# Side-chain swaps in a minibinder against a Chamaesiphon response regulator

The target was a Chamaesiphon response regulator with a CheY-like receiver domain and a winged-helix DNA-binding domain.

Target sequence, possibly a single domain: MKKILIVEDSPSERDLITLYLKNNNYQVISTDNAEDGMELAANQQPDAIVTDITMEGINGFEFCRLLKAYPDTSQIPIIACTARDRDLDRFWGQKQGMDIYITKPYSEQELVTAIESIIK

Starting minibinder: MSIFEKFKESILEQIKELLALMGEKGEEYLKELSEIEDLSEFFEKILDVLDDIFKTVNLTEEQLEKLLAAREAVWNFYFYNQ

Predicted starting complex, target first:
Amino acid sequence: MKKILIVEDSPSERDLITLYLKNNNYQVISTDNAEDGMELAANQQPDAIVTDITMEGINGFEFCRLLKAYPDTSQIPIIACTARDRDLDRFWGQKQGMDIYITKPYSEQELVTAIESIIK
Amino acid sequence: MSIFEKFKESILEQIKELLALMGEKGEEYLKELSEIEDLSEFFEKILDVLDDIFKTVNLTEEQLEKLLAAREAVWNFYFYNQ
């Protein structure tokens, strides 16, 4: 069973993403901040990470950069799910190493399709 | 001067040359940005302006790095001061 780490500081959004992924037979680990996300990524070795961009403290762009900087987490594919839809934000996310950038609102199928496309 | 007003003055000076590349439109942006008193409104507007520069101006590598640095500064200021 593939394991997905969710990093999302909104409880309602975190619950929604969790429901979507569990309905599609994923094991889910979730946290509300990037610092715990980095520790969970290293210790749990998820098959993919779904992160929100807009977070207090370490934001999703910086989170991605940090994950890609450490050898034990650098290979984990990263999906950004966020309300930000500026071309500069997409460019910046790609430069930081994000594999897929999904703009809210999105459907359960859009999220699952994105995950299926990057999990080997 | 408030912390936000000091930041606003600094960030607008930082992007002044990038805005100049847009000609009259850049001058209008500078005026609009300088008049915004609400941090959240300023945050959204300046990110829109930086995005417009990115989409419409042929930037050198150095100018693109300045654009990205400005974006990061605005992002960090907003999320530490909202």

All structures and binding effects described here were predicted by computation, and none was measured.

## Around the target's Asp87, Asp89 and Trp92

The first mutant made two swaps, K55D and Q82N, in the starting design, which served as the reference. Binder Lys55 had rested against target Asp87, while binder Gln82 had grazed target Glu56. The pair was computed to be unfavorable. Asn82 made no lasting contact, and Asp55 placed a negative charge beside Asp87, so repulsion was a likely cause.

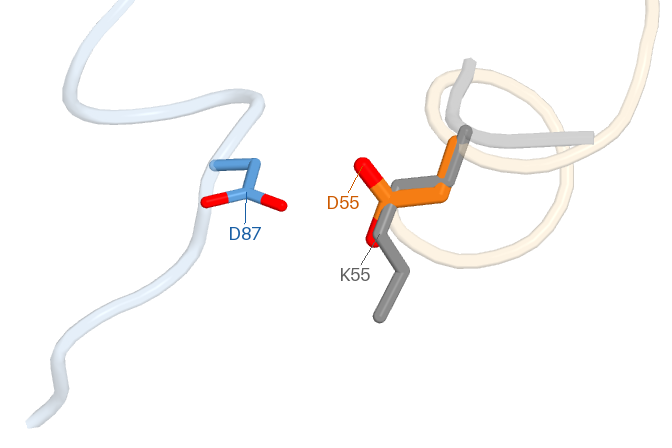
K55D beside target Asp87, with the old side chain in gray, the new one in orange and the target in blue. In every panel, a dashed line is a polar contact in that particular model; the text follows the consensus of the predictions, so the two can differ.

Next came F54D with R71V. Binder Phe54 had packed against target Asp87, Leu88 and Phe91, and binder Arg71 had touched target Phe61 and Leu88 and formed a salt bridge with Asp89. The calculation disfavored this mutant. It yielded no reliable pose, although a carboxylate plausibly suited Phe54's nonpolar and acidic surroundings poorly.

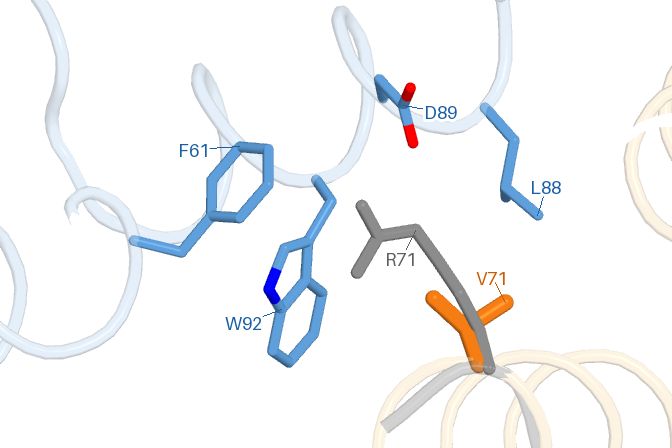
R71V laid onto the reference pose, with target Phe61, Leu88, Asp89 and Trp92.

R71Q replaced the same salt-bridging arginine, while Y80S changed a binder loop residue that had no steady partner. This mutant was superior by the score and became the reference. Gln71 hydrogen-bonded to target Asp89 and lay against Leu88 and Trp92, and Ser80 brushed target Gly57. Binder Glu72 and Trp75 also gained contact with Trp92, and binder Asn76 formed a hydrogen bond to target Asn59. The smaller side chains may have let helix 4 settle more snugly, though neither swap was tested alone.

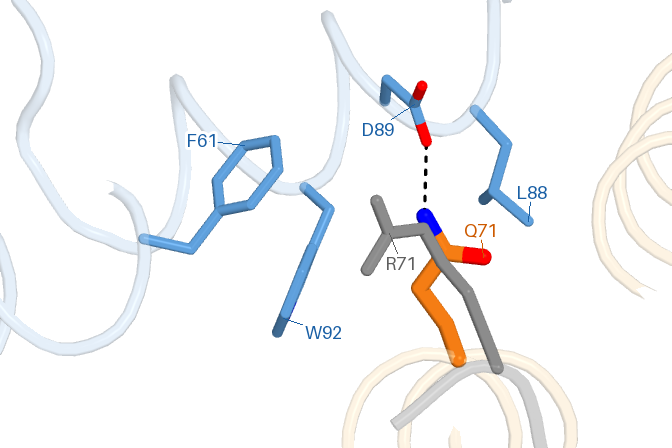
R71Q among target Phe61, Leu88, Asp89 and Trp92.

L39K and E72K introduced two lysines. Binder Leu39 had made no regular contact, whereas Glu72 had leaned on target Trp92. The calculation favored the pair, and both swaps were carried forward. Lys72 still leaned on Trp92 and Lys39 stayed off the interface, so the contacts did not explain the gain. Reducing the binder's net negative charge may have helped near the target's acidic residues.

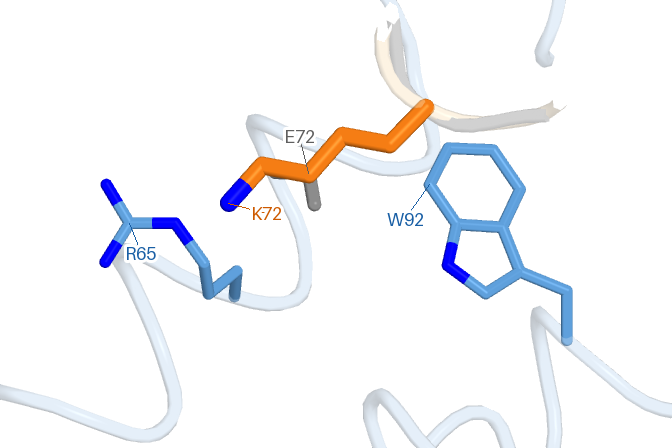
E72K with target Arg65 and Trp92.

## The target backbone at Asp87 and Leu88, and the binder's periphery

D51N was combined with S80R. Binder Asp51 had packed against target Arg86 and Leu88 and hydrogen-bonded to the backbone of Asp87 and Leu88, while Ser80 had skimmed target Gly57. The score was essentially unchanged, and the reference stayed. Asn51 kept the same contacts, as expected of an amide that can also accept backbone hydrogen bonds. Arg80 only grazed target Gly57 and Glu62.

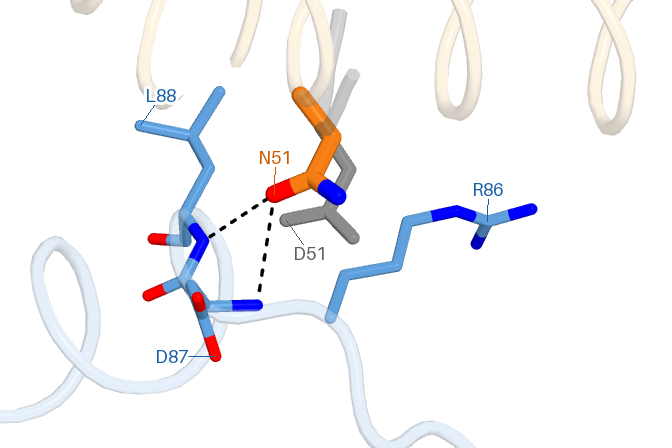
D51N with target Arg86, Asp87 and Leu88.

Another mutant paired D51N, at that backbone-binding aspartate, with L12Q, at a helix 1 leucine that had no steady hold on the target. It was inferior by the score. Asn51 again preserved its contacts and Gln12 made none, so the interface offered no explanation. A polar residue at position 12 may have weakened the binder's own core.

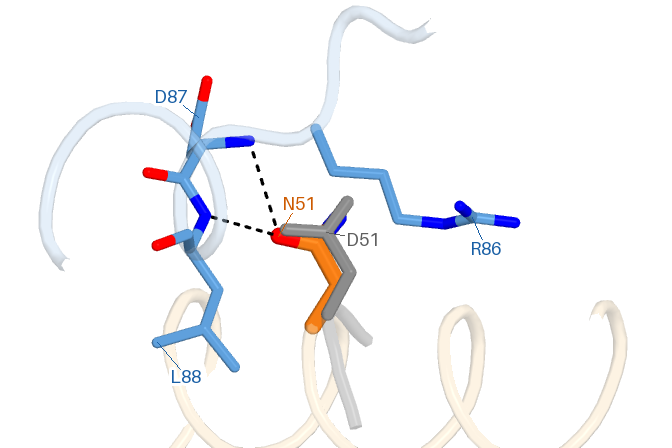
D51N against target Arg86, Asp87 and Leu88.

K6E and A70V altered binder Lys6 in helix 1 and Ala70 in helix 4, neither of which had consistently touched the target. The pair was computed to be about neutral and was not kept. The new side chains also stayed clear of the target, in keeping with the lack of effect.

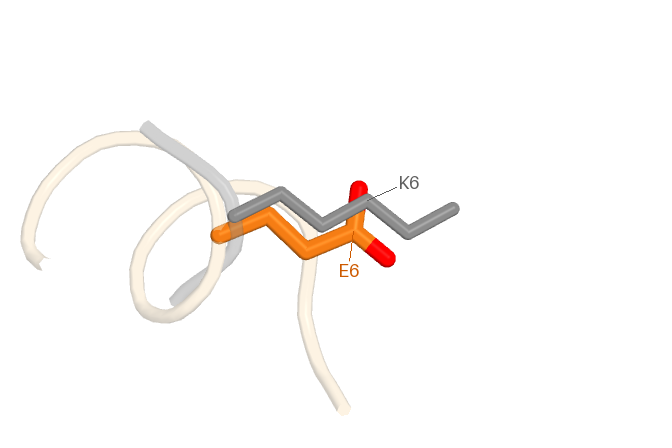
K6E, with no target residue near enough to be drawn.

S40D was then joined by D51N, A70V and S80R. Binder Ser40 and Ala70 had lacked target partners, Asp51 had held the target backbone at Asp87 and Leu88, and Ser80 had brushed target Gly57. The combination was computed to be favorable and became the reference. Asn51 retained the hydrogen bonds, Arg80 now packed against Gly57, and binder Trp75 reached target Arg84, while Asp40 and Val70 stayed off the interface. Only S40D had not been tried before, but the gain could also have come from small effects adding up.

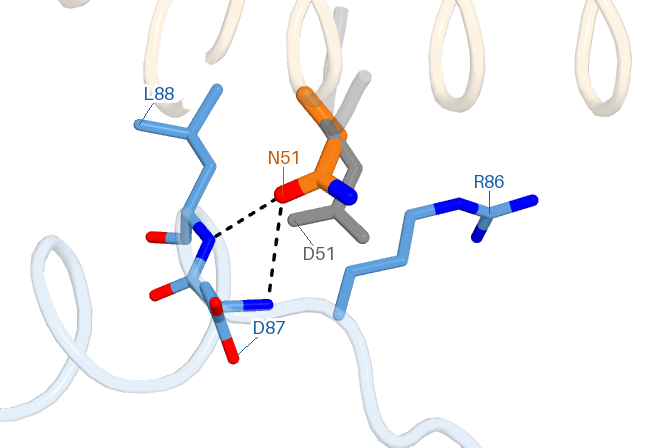
D51N alongside target Arg86, Asp87 and Leu88.

## The target's Ile53 to Asn59 loop and the neighboring helices

E44Q, L50N, L68Y and F79M spanned both of the binder's contact helices. Glu44 had formed salt bridges with target Arg84 and Arg86, Leu50 had grazed target Leu88, and Leu68 had lain against target Phe91, Trp92 and Lys95. Phe79 had covered target Thr54, Met55, Glu56 and Asn59, with a main-chain hydrogen bond to Gly57. The calculation strongly disfavored this mutant, and no dependable pose emerged. Charge pairing and nonpolar fit may both have suffered, but the causes could not be separated.

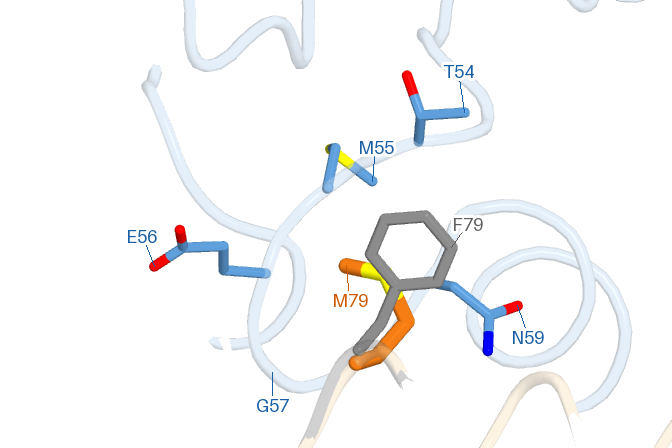
F79M laid onto the reference pose, with target Thr54, Met55, Glu56, Gly57 and Asn59.

N51A removed the binder amide that had bonded to the target backbone at Asp87 and Leu88, and K72Y replaced a lysine that had rested on target Trp92, near the like charge of Arg65. The mutant was far inferior by the score. Tyr72 kept the Trp92 contact and even hydrogen-bonded to Arg65, but Ala51 touched only target Arg86. Binder Glu44 also lost its backbone hydrogen bond to Arg86, and binder Lys55 and Trp75 let go of Asp87 and Arg84, respectively. Losing the polar anchor at position 51 probably outweighed anything the tyrosine added.

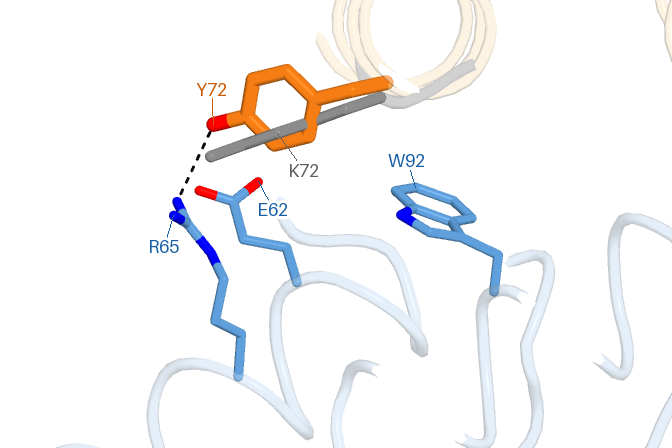
K72Y with target Glu62, Arg65 and Trp92.

L50Y and N76I followed. Binder Leu50 had made only glancing contact with target Leu88, and Asn76 had hydrogen-bonded to target Asn59. The pair was computed to be highly unfavorable, and the binder could not be placed with confidence. Isoleucine had no polar group to offer Asn59, and tyrosine may have been too bulky for its place between the binder's helices.

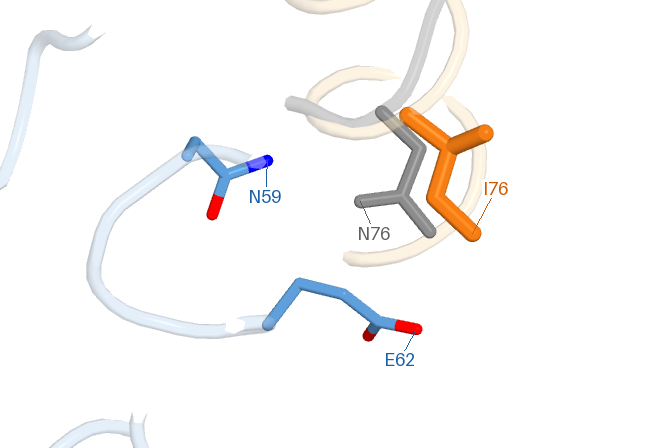
N76I laid onto the reference pose, near target Asn59 and Glu62.

Q71E came with R80G. Binder Gln71 had hydrogen-bonded to target Asp89 while touching Leu88 and Trp92, and Arg80 had lain against target Gly57. The calculation disfavored the mutant. Glu71 kept the packing but set a negative charge beside Asp89, and Gly80 scarcely reached Gly57. Binder Phe79 and Asn81 gained backbone hydrogen bonds to the target loop, yet Trp75 lost target Asn59, Arg84 and Trp92. Repulsion and a less well seated tryptophan probably cost more than the new bonds returned.

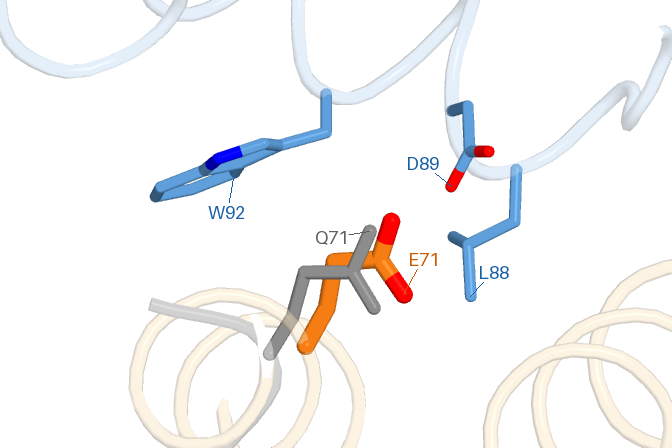
Q71E with target Leu88, Asp89 and Trp92.

## The target's Arg84 and Arg86

One mutant combined L47E, W75F, N76S and R80Y. Binder Leu47 had packed against target Arg86, and Trp75 had nestled among target Ile53, Thr54, Asn59, Phe61, Arg84 and Trp92. Binder Asn76 and Arg80 had engaged target Asn59 and Gly57, respectively. By the score, the result was inferior.

Phe75 kept the tryptophan's partners and Tyr80 bonded to the Gly57 backbone, but Ser76 lost Asn59. Glu47 formed salt bridges with Arg84 and Arg86, though close to the like charge of target Asp89. Meanwhile, binder Glu44 lost its bridge to Arg84 and its backbone bond to Arg86, suggesting that the new acid partly competed with an existing one.

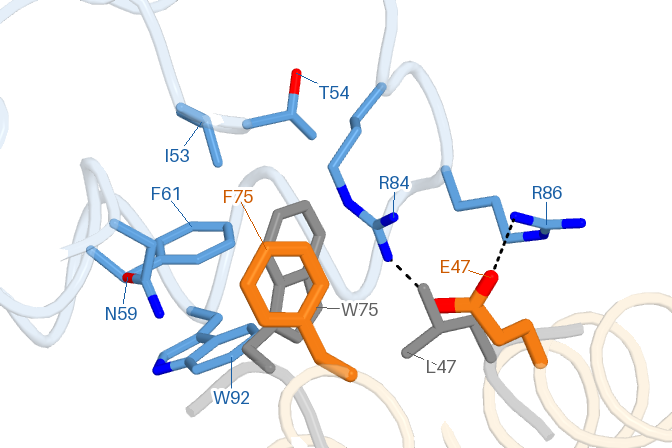
W75F and L47E with target Ile53, Thr54, Asn59, Phe61, Arg84, Arg86 and Trp92.

L47E was also tried with D48E, N51K and K72F. Binder Leu47 had touched target Arg86 and Asp48 had formed a salt bridge with it, while Asn51 had held the adjacent target backbone and Lys72 had rested on target Trp92. This set was heavily disfavored by the calculation and gave no trustworthy pose. Lysine at position 51 could not accept backbone hydrogen bonds and would have brought positive charge toward Arg86, making it one plausible cause.

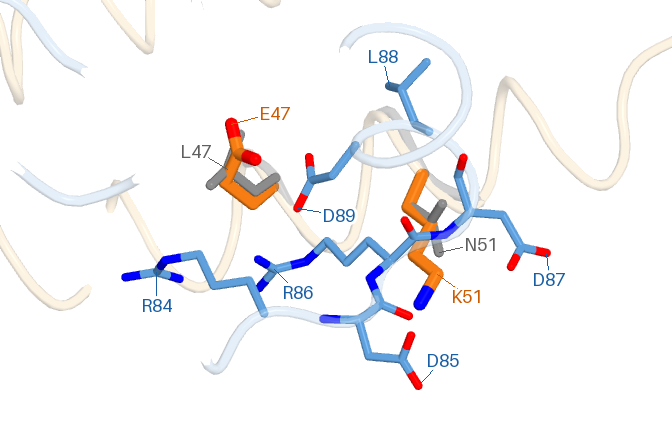
N51K and L47E laid onto the reference pose, with the target stretch from Arg84 to Asp89.

## The target's Leu88 and Phe91, and the flanking loops

F54K and N76H changed the binder ring that had covered target Asp87, Leu88 and Phe91, and the amide that had bonded to target Asn59. The mutant was computed to be very unfavorable. Its pose was too uncertain to interpret, but lysine was probably a poor match for the nonpolar patch, and histidine may not have reproduced the amide's geometry.

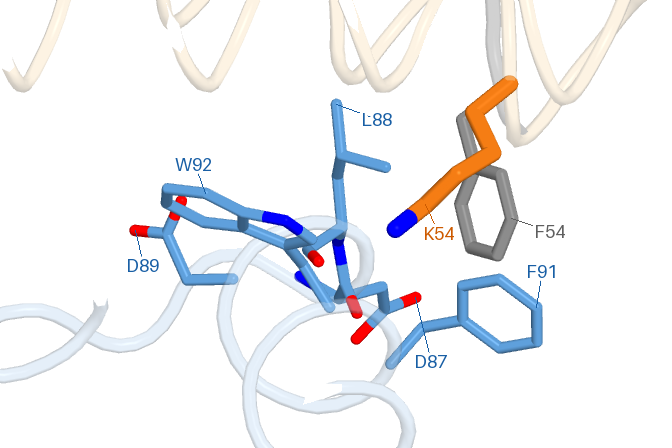
F54K laid onto the reference pose, with target Asp87, Leu88, Asp89, Phe91 and Trp92.

L50T and F54Y altered binder Leu50, which had skimmed target Leu88, and Phe54, which had packed against that leucine, Asp87 and Phe91. The pair proved far inferior by the score, with no convincing pose. The added hydroxyl may have been costly to bury, or threonine may have weakened helix 3 and its packing within the binder.

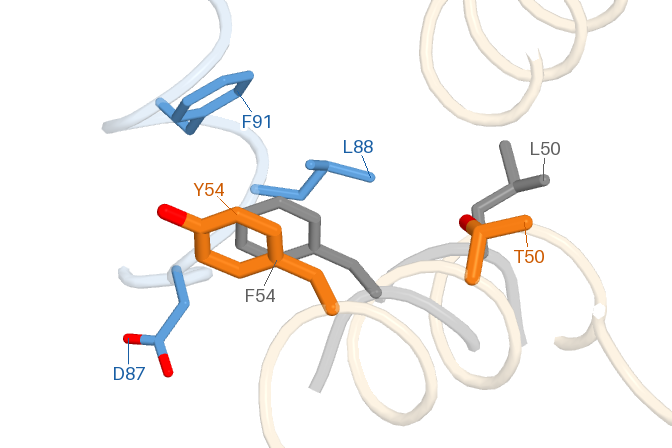
F54Y and L50T with target Asp87, Leu88 and Phe91.

Q71R restored the starting arginine, alongside F79P. Binder Gln71 had engaged target Leu88, Asp89 and Trp92, while Phe79 had spread over the target loop and bonded to Gly57 through its main chain. The calculation disfavored this mutant by a wide margin. Arg71 regained target Phe61 and the Asp89 salt bridge, and binder Asp48 gained a bridge to target Arg84. However, Pro79 merely brushed target Met55 and Glu56, and binder Lys72 and Trp75 lost Trp92 and Arg84, respectively. Proline, lacking both an aromatic ring and a backbone NH, was a likely liability, though the arginine may have contributed.

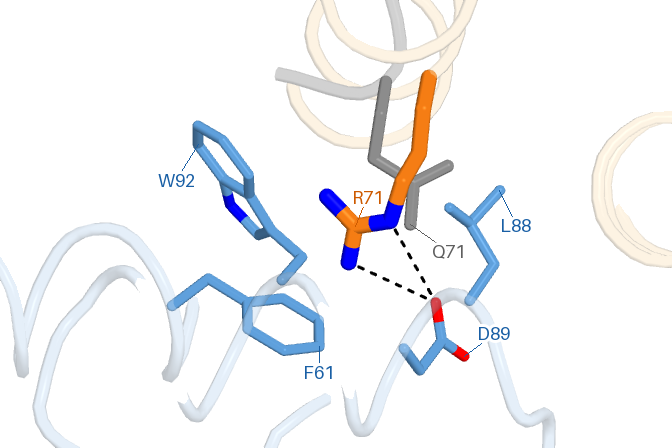
Q71R among target Phe61, Leu88, Asp89 and Trp92.

L47Q and N76S replaced the binder leucine that had lain against target Arg86 and the asparagine that had bonded to target Asn59. The pair was computed to be unfavorable. Gln47 still touched Arg86, but Ser76 had no steady partner, probably because it was too short. Binder Glu44 lost its backbone bond to Arg86, and binder Leu67 and Phe79 lost target Leu88 and Met55, respectively, suggesting a looser fit along both helices.

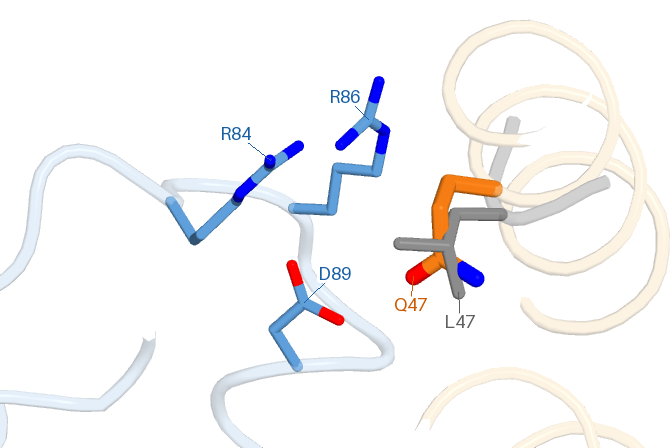
L47Q with target Arg84, Arg86 and Asp89.

## The whole interface

The best design was the reference formed when S40D, D51N, A70V and S80R were added. Relative to the start it carried L39K, S40D, D51N, A70V, R71Q, E72K and Y80R. It was far superior to the starting design by the score, and its interface was predicted with confidence.

Best design: MSIFEKFKESILEQIKELLALMGEKGEEYLKELSEIEDKDEFFEKILDVLNDIFKTVNLTEEQLEKLLAVQKAVWNFYFRNQ

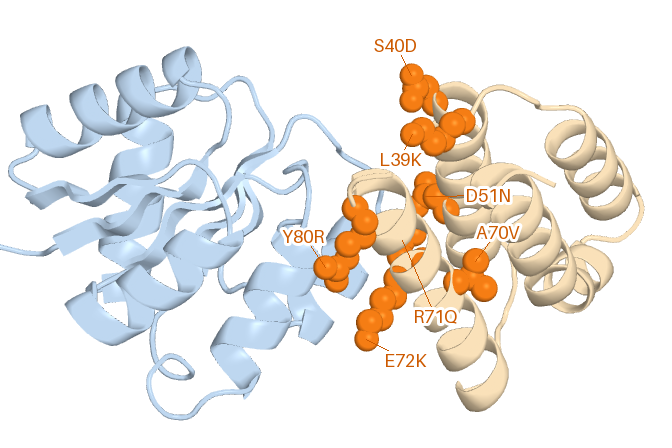
The whole final complex, with the target in pale blue, the binder in pale orange and the side chains that differ from the start as orange spheres.

On binder helix 3, the predictions favored acids at positions 44 and 48 facing the target's Arg84 and Arg86, with leucine at 47. Position 51 called for a compact hydrogen-bond acceptor, asparagine or aspartate, for the target backbone at Asp87 and Leu88. Phenylalanine at 54, together with leucines at 64, 67 and 68 on helix 4, covered the target's nonpolar Leu88, Phe91 and Trp92.

Further along helix 4, the favored design offered a neutral glutamine at 71 to target Asp89, a large aromatic at 75 to the surface around target Phe61, and asparagine at 76 to target Asn59. Phenylalanine at 79 covered the target loop, with its backbone available to Gly57.

The predictions argued against acids at binder positions 55 and 71, charged or polar replacements at 50 and 54, alanine or lysine at 51, proline at 79, and replacing Asn76. Because swaps always came in groups, each of these preferences remained an inference. Added salt bridges and hydrogen bonds did not improve predicted binding in mutants that gave up established packing or backbone contacts.